Scientist: The target is a glutaredoxin domain-containing protein from Aquirhabdus, possibly just one domain of it. The binder is a nanobody, numbered sequentially along its chain.

Target: MNRPSFSTVVLILLVSFGAYHWWNKQHAQTLIAQNDSTQDMDSVRANNAARQGREVIHLYTATWCGYCKHLKASLDASGAPYLDHDVENSVEGKRYAEENHISGVPVTVVGHETVDGLDVDRLQSVFYHAGYDVKGLEM

Starting nanobody: QVQLVESGGGLVQAGDSLRLSCAASGRTYSIDSMGWFRQAPGKERERVASIIWIGGSTDYADSVKGRFTISRDNAKRTLYLQMNTLKPEDTAVYYCAALAISGVIYWGQGTQVTVSS

Modelled complex:
Amino acid sequence: MNRPSFSTVVLILLVSFGAYHWWNKQHAQTLIAQNDSTQDMDSVRANNAARQGREVIHLYTATWCGYCKHLKASLDASGAPYLDHDVENSVEGKRYAEENHISGVPVTVVGHETVDGLDVDRLQSVFYHAGYDVKGLEM
Amino acid sequence: QVQLVESGGGLVQAGDSLRLSCAASGRTYSIDSMGWFRQAPGKERERVASIIWIGGSTDYADSVKGRFTISRDNAKRTLYLQMNTLKPEDTAVYYCAALAISGVIYWGQGTQVTVSS
């Protein structure tokens, strides 16, 4: 009889753990927004609305990826914030890679736009429309 | 397209050494970085060692630091993993991977390494 292997159990636990942390992350963001009700909320809302009203830059990367390091360095130097999802070690990175059957890194997701690899023209366009002026994307 | 073929796996005893090779063919001039990964039964695949083509920067998983050495022979288009002081916990299928400049990752078929106590 096929009993679940130890690694099958571990994989289930890791996926469950990732879903739990993802849920807690979303829940925490919602609670922060609800608790942000002081009389200085207009200035905080303006700054957070730029972040909340703009599409968030999601990067799906790997630590051994030279292009990924270059892309992150360009975003850092340009002051463009992003969420880095390591496809080998993070819960969201693993989830995305499996669900979307990605064949490579980096993958850049901003709103409904997805850019595979270092397509500089598309990255510049996608970042610009998200409100970011990112320099140095070419290697 | 890049094709990767691993070799050098086998059955050895704890404390032994083994050298894995990964022959790259096809459009190998387009490689950004290469690495060795391993997957033990019932575990997730993990990166063991990697080398970034520009600058030659290397990186190792903590579990293999000081025991394993990644290297590359550009003339032979071959990646190596020298594995010294092998332990039973190093038992796994070892995969070679290449990350192309395009961002695409190419995988070899894997070679089994079994370390008996």

Where is the site?

Colleague: It centers on the target's loop T63–C65 and helical residues G66, Y67 and K69, with loop S103–V105 alongside and E88 and K94 meeting the nanobody framework. The structures are computed, and every effect on binding is a model's judgment of the interface, not a measurement.

Scientist: The binder's G103, in CDR3, makes a backbone-to-backbone hydrogen bond with target V105. Does G103Q improve predicted recognition?

Colleague: No, predicted recognition worsens. The model cannot place this variant reliably. A side chain may crowd the close approach of the two backbones.

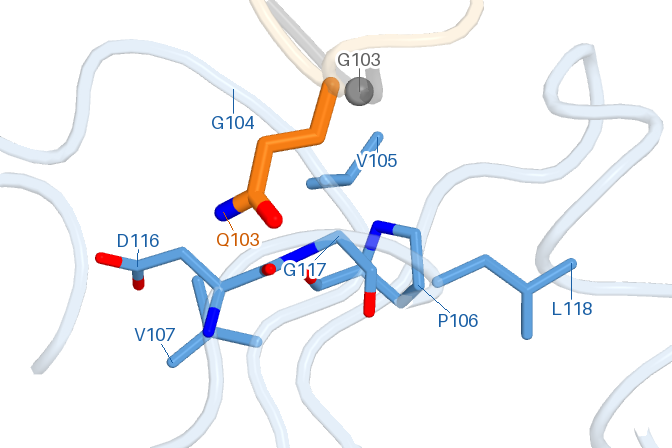
G103Q overlaid on the earlier pose near target V105 and G117, with the old side chain gray, the new one orange and target residues blue. Only one of the repeated predictions is pictured each time, with dashes for its possible hydrogen bonds; only those that persist from model to model count as bonds in the text.

Scientist: Binder A100 only grazes target Y67. Does A100V, together with G103L at that backbone bond, improve modelled affinity?

Colleague: No, modelled affinity drops, and the pose is uncertain. Losing glycine may be responsible, but the edits aren't separated.

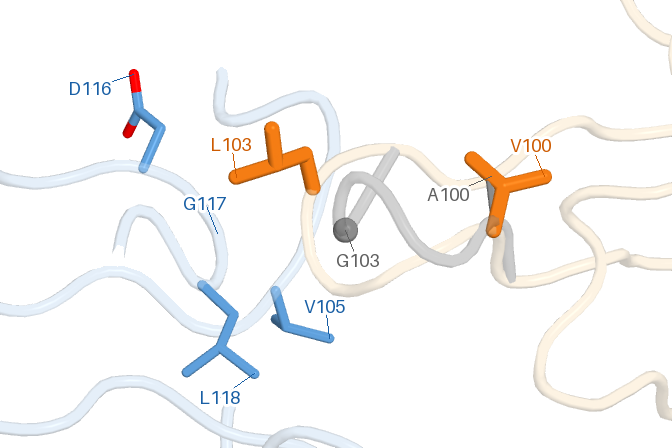
G103L and A100V overlaid on the earlier pose near target V105 and L118.

Scientist: A98, in the binder's CDR3, just brushes target W64. If I introduce A98M, does predicted binding go down?

Colleague: No, it goes up, and this variant becomes the running best. Methionine still only brushes W64, and binder R47 loses its salt bridge to target E88, so the contacts don't explain the gain.

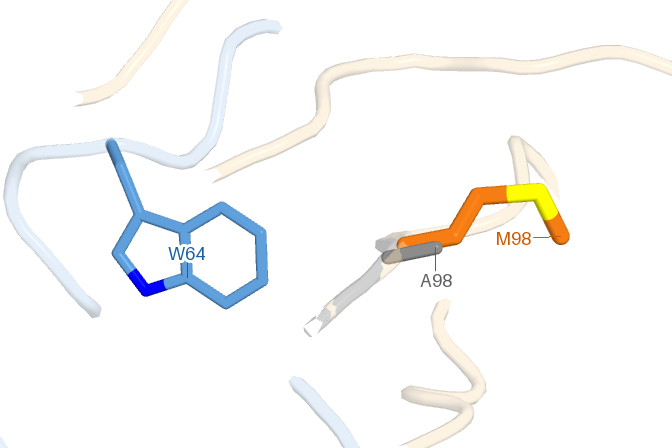
A98M beside target W64.

Scientist: The binder's CDR3 residue I101 now rests against target L118. Is I101Y bad news for binding?

Colleague: The prediction is neutral, so isoleucine stays. Tyrosine also rests on L118, perhaps offering an equivalent hydrophobic surface. Binder F37 loses contact with target E88, and binder R47 its hydrogen bond to target T63.

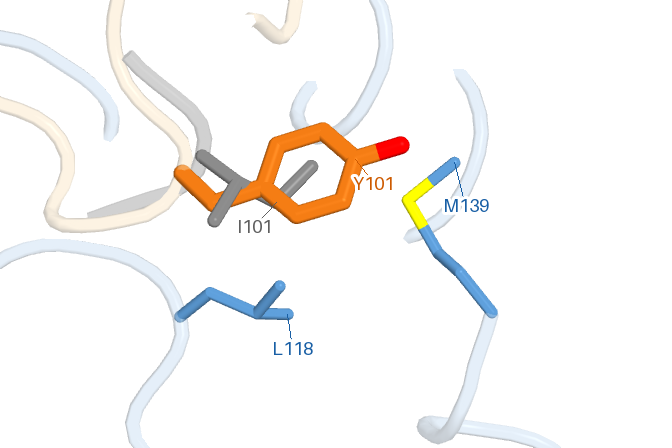
I101Y near target L118 and M139.

Scientist: Binder G35, in CDR1, lightly touches target W64. Does G35H improve recognition when paired with G103R, at the bond to target V105?

Colleague: No, predicted recognition worsens sharply, with no dependable pose. Both edits add bulk where there was no side chain, so either could obstruct the fit.

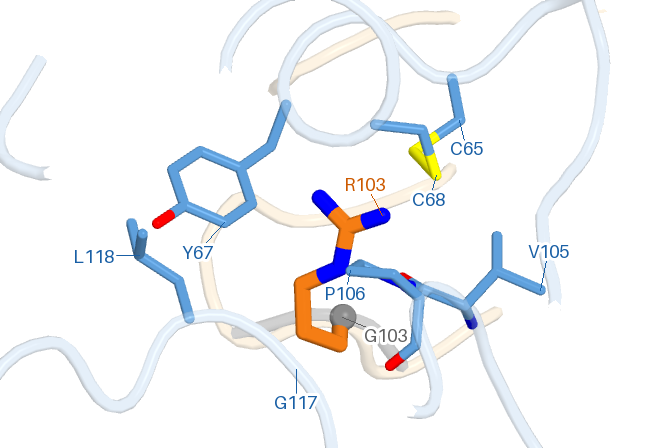
G103R overlaid on the earlier pose near target Y67, V105 and L118.

Scientist: The binder's S50, in CDR2, lies against target W64, while its S102 skims target G117 and L118. Do S50I and S102R improve affinity?

Colleague: No, expected affinity falls steeply, and the placement is unreliable. Branched isoleucine might crowd W64, though the arginine could also be responsible.

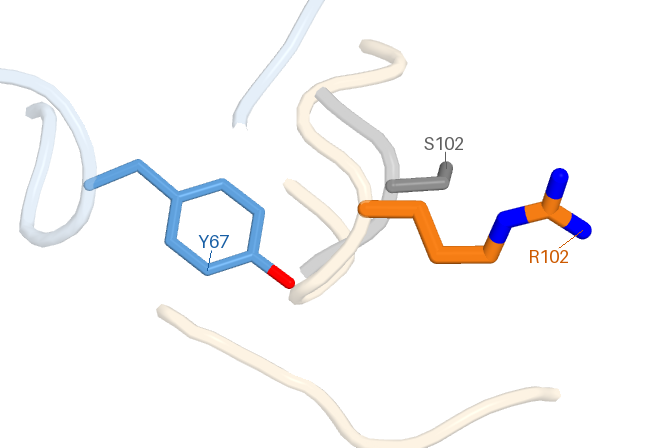
S102R near target Y67.

Scientist: If I introduce G103E alone, where the binder's backbone meets target V105, does binding go down?

Colleague: Yes, predicted binding drops greatly, without a trustworthy pose. Neutral glutamine also hurt, so crowding seems plausible, with charge perhaps adding a penalty.

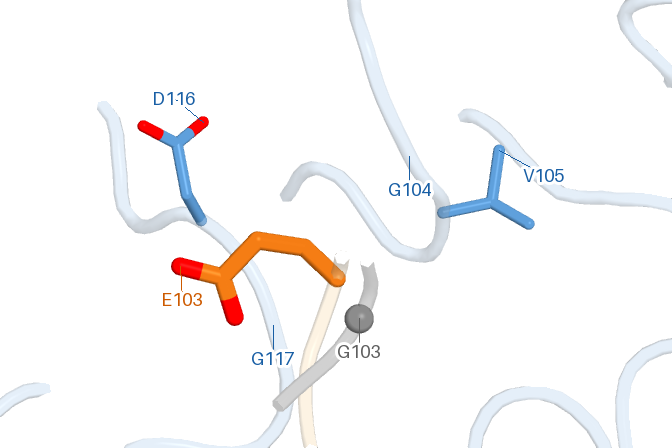
G103E near target G104, V105, D116 and G117.

Scientist: Binder A97, at the base of CDR3, sits against target W64. Is A97W bad news?

Colleague: Yes, modelled binding suffers badly, and no convincing pose emerges. A second large ring probably takes space that W64 needs.

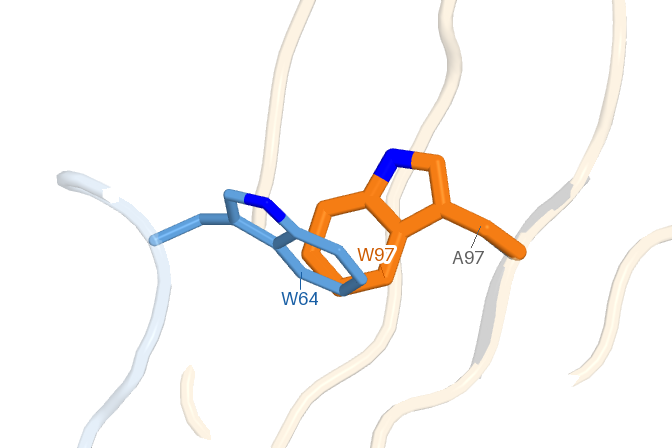
A97W overlaid on the earlier pose beside target W64.

Scientist: The binder's D32, in CDR1, touches target G66 and hydrogen-bonds to the backbone of G66 and Y67. Its I101 contacts target L118. Do D32I and I101V improve recognition?

Colleague: No, predicted recognition is much worse, and the pose is unresolved. Isoleucine's side chain cannot hydrogen-bond as aspartate's does, a likely cost, although valine's share is unknown.

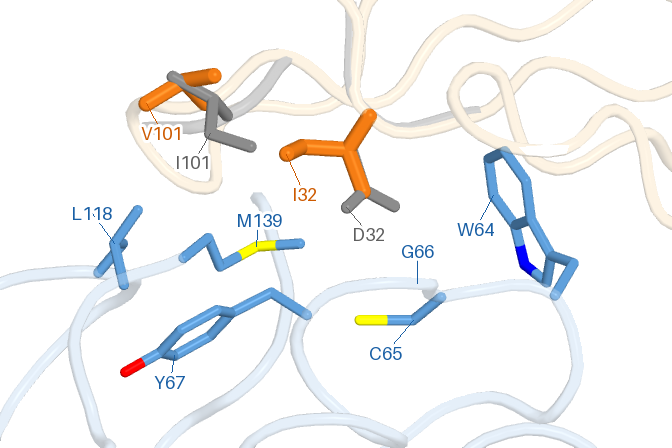
D32I and I101V overlaid on the earlier pose near target G66, Y67 and L118.

Scientist: In CDR3, binder L99 contacts target W64, C65 and V105. Binder I105 contacts target W64 and G104 and pairs backbones with target S103. Do L99D and I105S improve affinity?

Colleague: No, computed affinity drops, and the nanobody docks differently. D99 lies against target Y67, while S105 touches W64 and pairs backbones with target V105. Making both positions polar probably weakens the hydrophobic cover around W64.

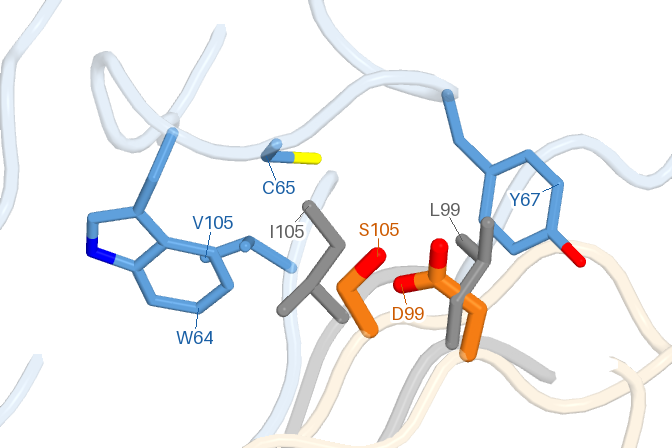
I105S and L99D near target W64, Y67 and V105, with the old binder overlaid on the new pose.

Scientist: Binder W53, in CDR2, has no consistent target contact, and I101 rests on target L118. If I combine W53F with I101Y, does binding go down?

Colleague: No, predicted binding goes up, and both edits join the running best. F53 has no consistent contact either. Y101 touches target L118 and M139 and pairs backbones with L118, while binder F37 and A97 lose their packing on target E88 and W64, respectively. I101Y alone was neutral, so W53F may help indirectly, on its own or through the combination.

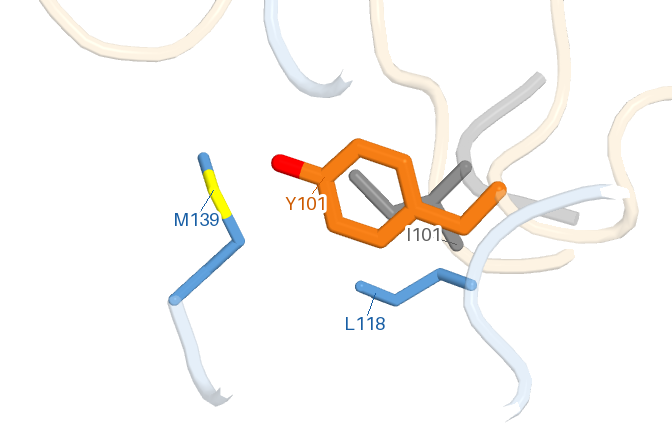
I101Y beside target L118 and M139.

Scientist: Given those contacts with target L118 and M139, is the binder edit Y101R bad news?

Colleague: No, predicted binding is about level, and tyrosine stays. Arginine lies against target Y67 instead, and binder S50 regains contact with target W64. This position seems able to use alternative surfaces.

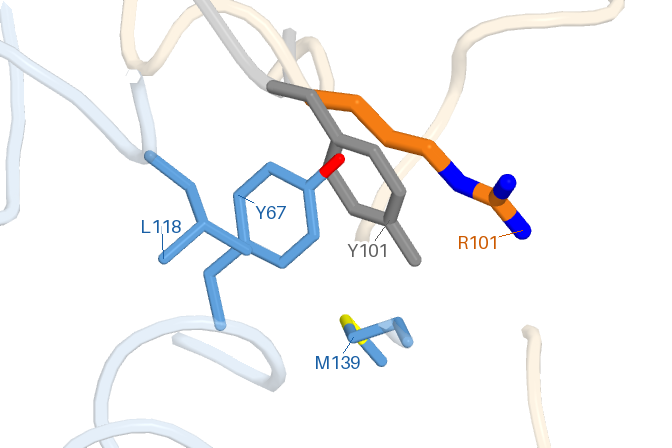
Y101R near target Y67, L118 and M139.

Scientist: Binder L99 still meets target W64, C65 and V105, and Y101 meets target L118 and M139. Do L99Y and Y101F improve recognition?

Colleague: No, modelled recognition deteriorates greatly, and the docking is uncertain. Since position 101 tolerates quite different residues, I suspect the ring at 99 is too bulky, but that isn't isolated.

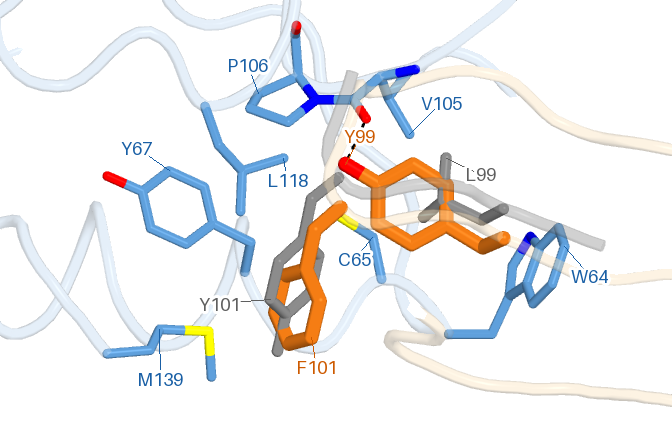
L99Y and Y101F near target W64, C65, V105 and L118.

Scientist: Binder A97 now only grazes target W64, and G103 keeps its bond to target V105. Do A97L and G103N improve affinity?

Colleague: No, predicted affinity drops sharply. L97 packs against W64, but N103 meets target D116 and G117 in place of the V105 bond. Binder D32 gains contact with target Y67, while binder S33 loses packing on W64, and R47 and Y101 lose their hydrogen bonds to target T63 and L118. The added bulk may shift CDR3, though either edit could contribute.

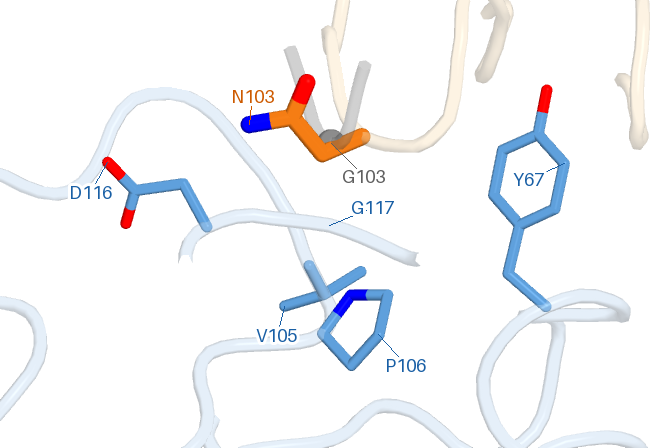
G103N near target V105, D116 and G117.

Scientist: If I introduce L99I, where the binder touches target W64, C65 and V105, does binding go down?

Colleague: No, expected binding rises, making this the running best. Isoleucine keeps W64 and C65 but lets go of V105. Binder S50 and A97 now pack on W64, although Y101 loses its backbone bond to target L118. Branching nearer the backbone may let neighbors settle around the tryptophan while keeping this spot hydrophobic.

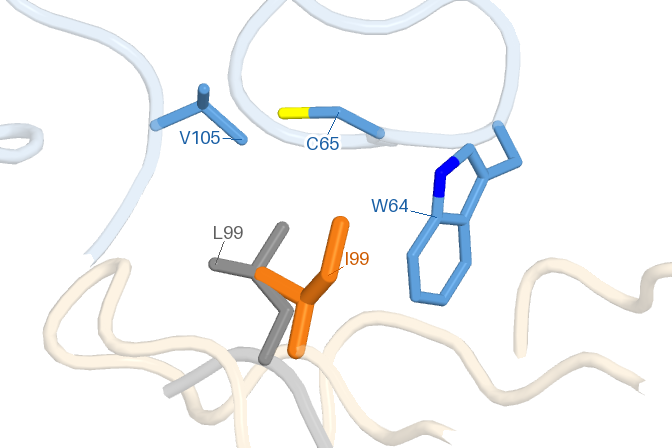
L99I beside target W64, C65 and V105.

Scientist: Is G103M, at the binder's backbone link to target V105, bad news?

Colleague: Yes, predicted binding suffers heavily, with no reliable placement. Even a flexible, nonpolar side chain seems not to fit.

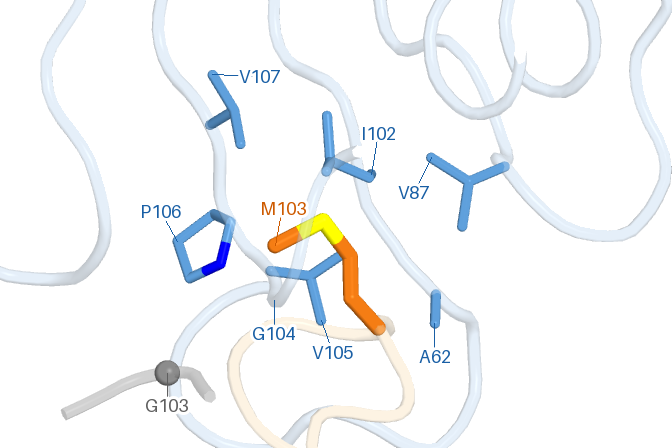
G103M overlaid on the earlier pose near target G104, V105 and V107.

Scientist: Does G103Y, at that same link, improve recognition?

Colleague: No, computed recognition is far poorer, and the pose is again doubtful. The position may need glycine's tiny size or its backbone freedom.

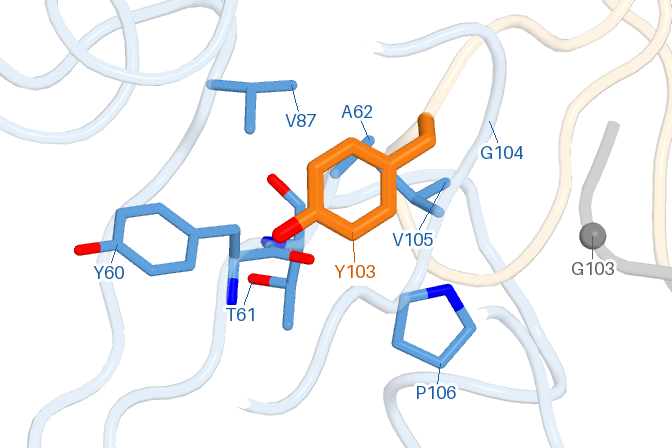
G103Y overlaid on the earlier pose near target A62, V87 and V105.

Scientist: In CDR2, binder S50 touches target W64, and I52 touches target W64, G66 and K69. Do S50V and I52H improve affinity?

Colleague: No, modelled affinity falls a long way, with no secure pose. Valine might crowd W64, as suspected for S50I, or the more polar histidine might spoil isoleucine's packing.

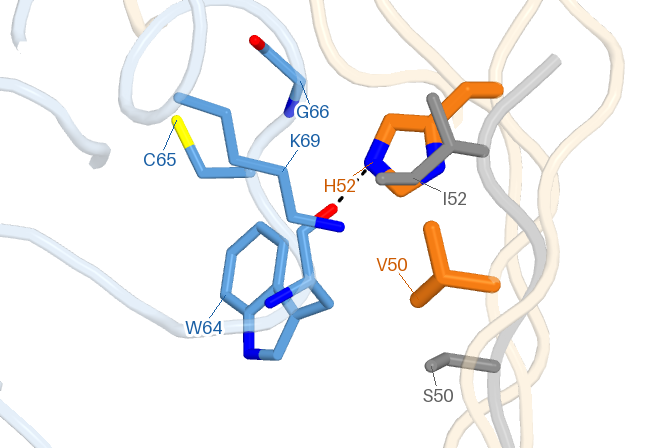
I52H and S50V near target W64, G66 and K69.

Scientist: Which design is best overall?

Colleague: The one carrying W53F, A98M, L99I and I101Y. Its predicted binding is far better than the starting design's, and its interface is modelled with confidence.

Final nanobody: QVQLVESGGGLVQAGDSLRLSCAASGRTYSIDSMGWFRQAPGKERERVASIIFIGGSTDYADSVKGRFTISRDNAKRTLYLQMNTLKPEDTAVYYCAMIAYSGVIYWGQGTQVTVSS

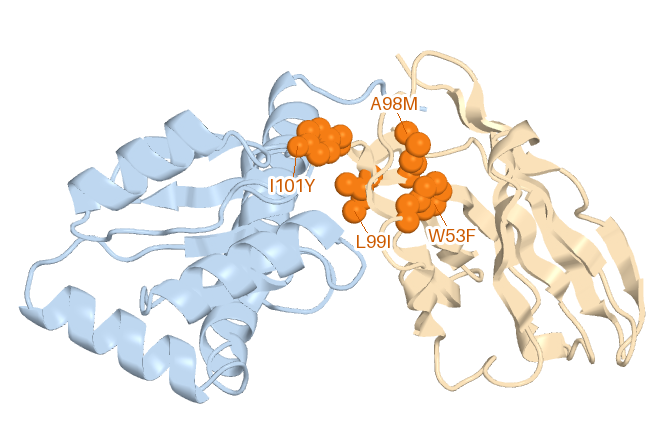
The whole final complex, with the target pale blue, the binder pale orange and side chains that differ from the start as orange spheres.

Scientist: So what does this target want from a binder?

Colleague: The predictions favor a close fit around target W64. The binder supplies hydrophobic F37, I52, I99 and I105, small S33, S50 and A97, and the long side chain of R47. Isoleucine is preferred to leucine at 99.

Polar contacts surround that core. Binder D32 bonds to the backbone of target G66 and Y67, and S33 to that of W64. Binder R47 bonds to target T63, and E44 forms a salt bridge with target K94. Binder G103 and I105 pair backbones with target V105 and S103, respectively.

Binder position 101 is more forgiving, accepting isoleucine, tyrosine or arginine, and in the final model its tyrosine packs against and hydrogen-bonds to target Y67. M98 and F53 belong to favored variants without clear contact explanations.

Above all, the predictions favor keeping glycine at binder 103 and avoiding a large ring at 97. On weaker evidence from paired edits, they also disfavor bulk at 35 or 50, losing aspartate at 32, an aromatic at 99, and polar residues at 52, 99 or 105.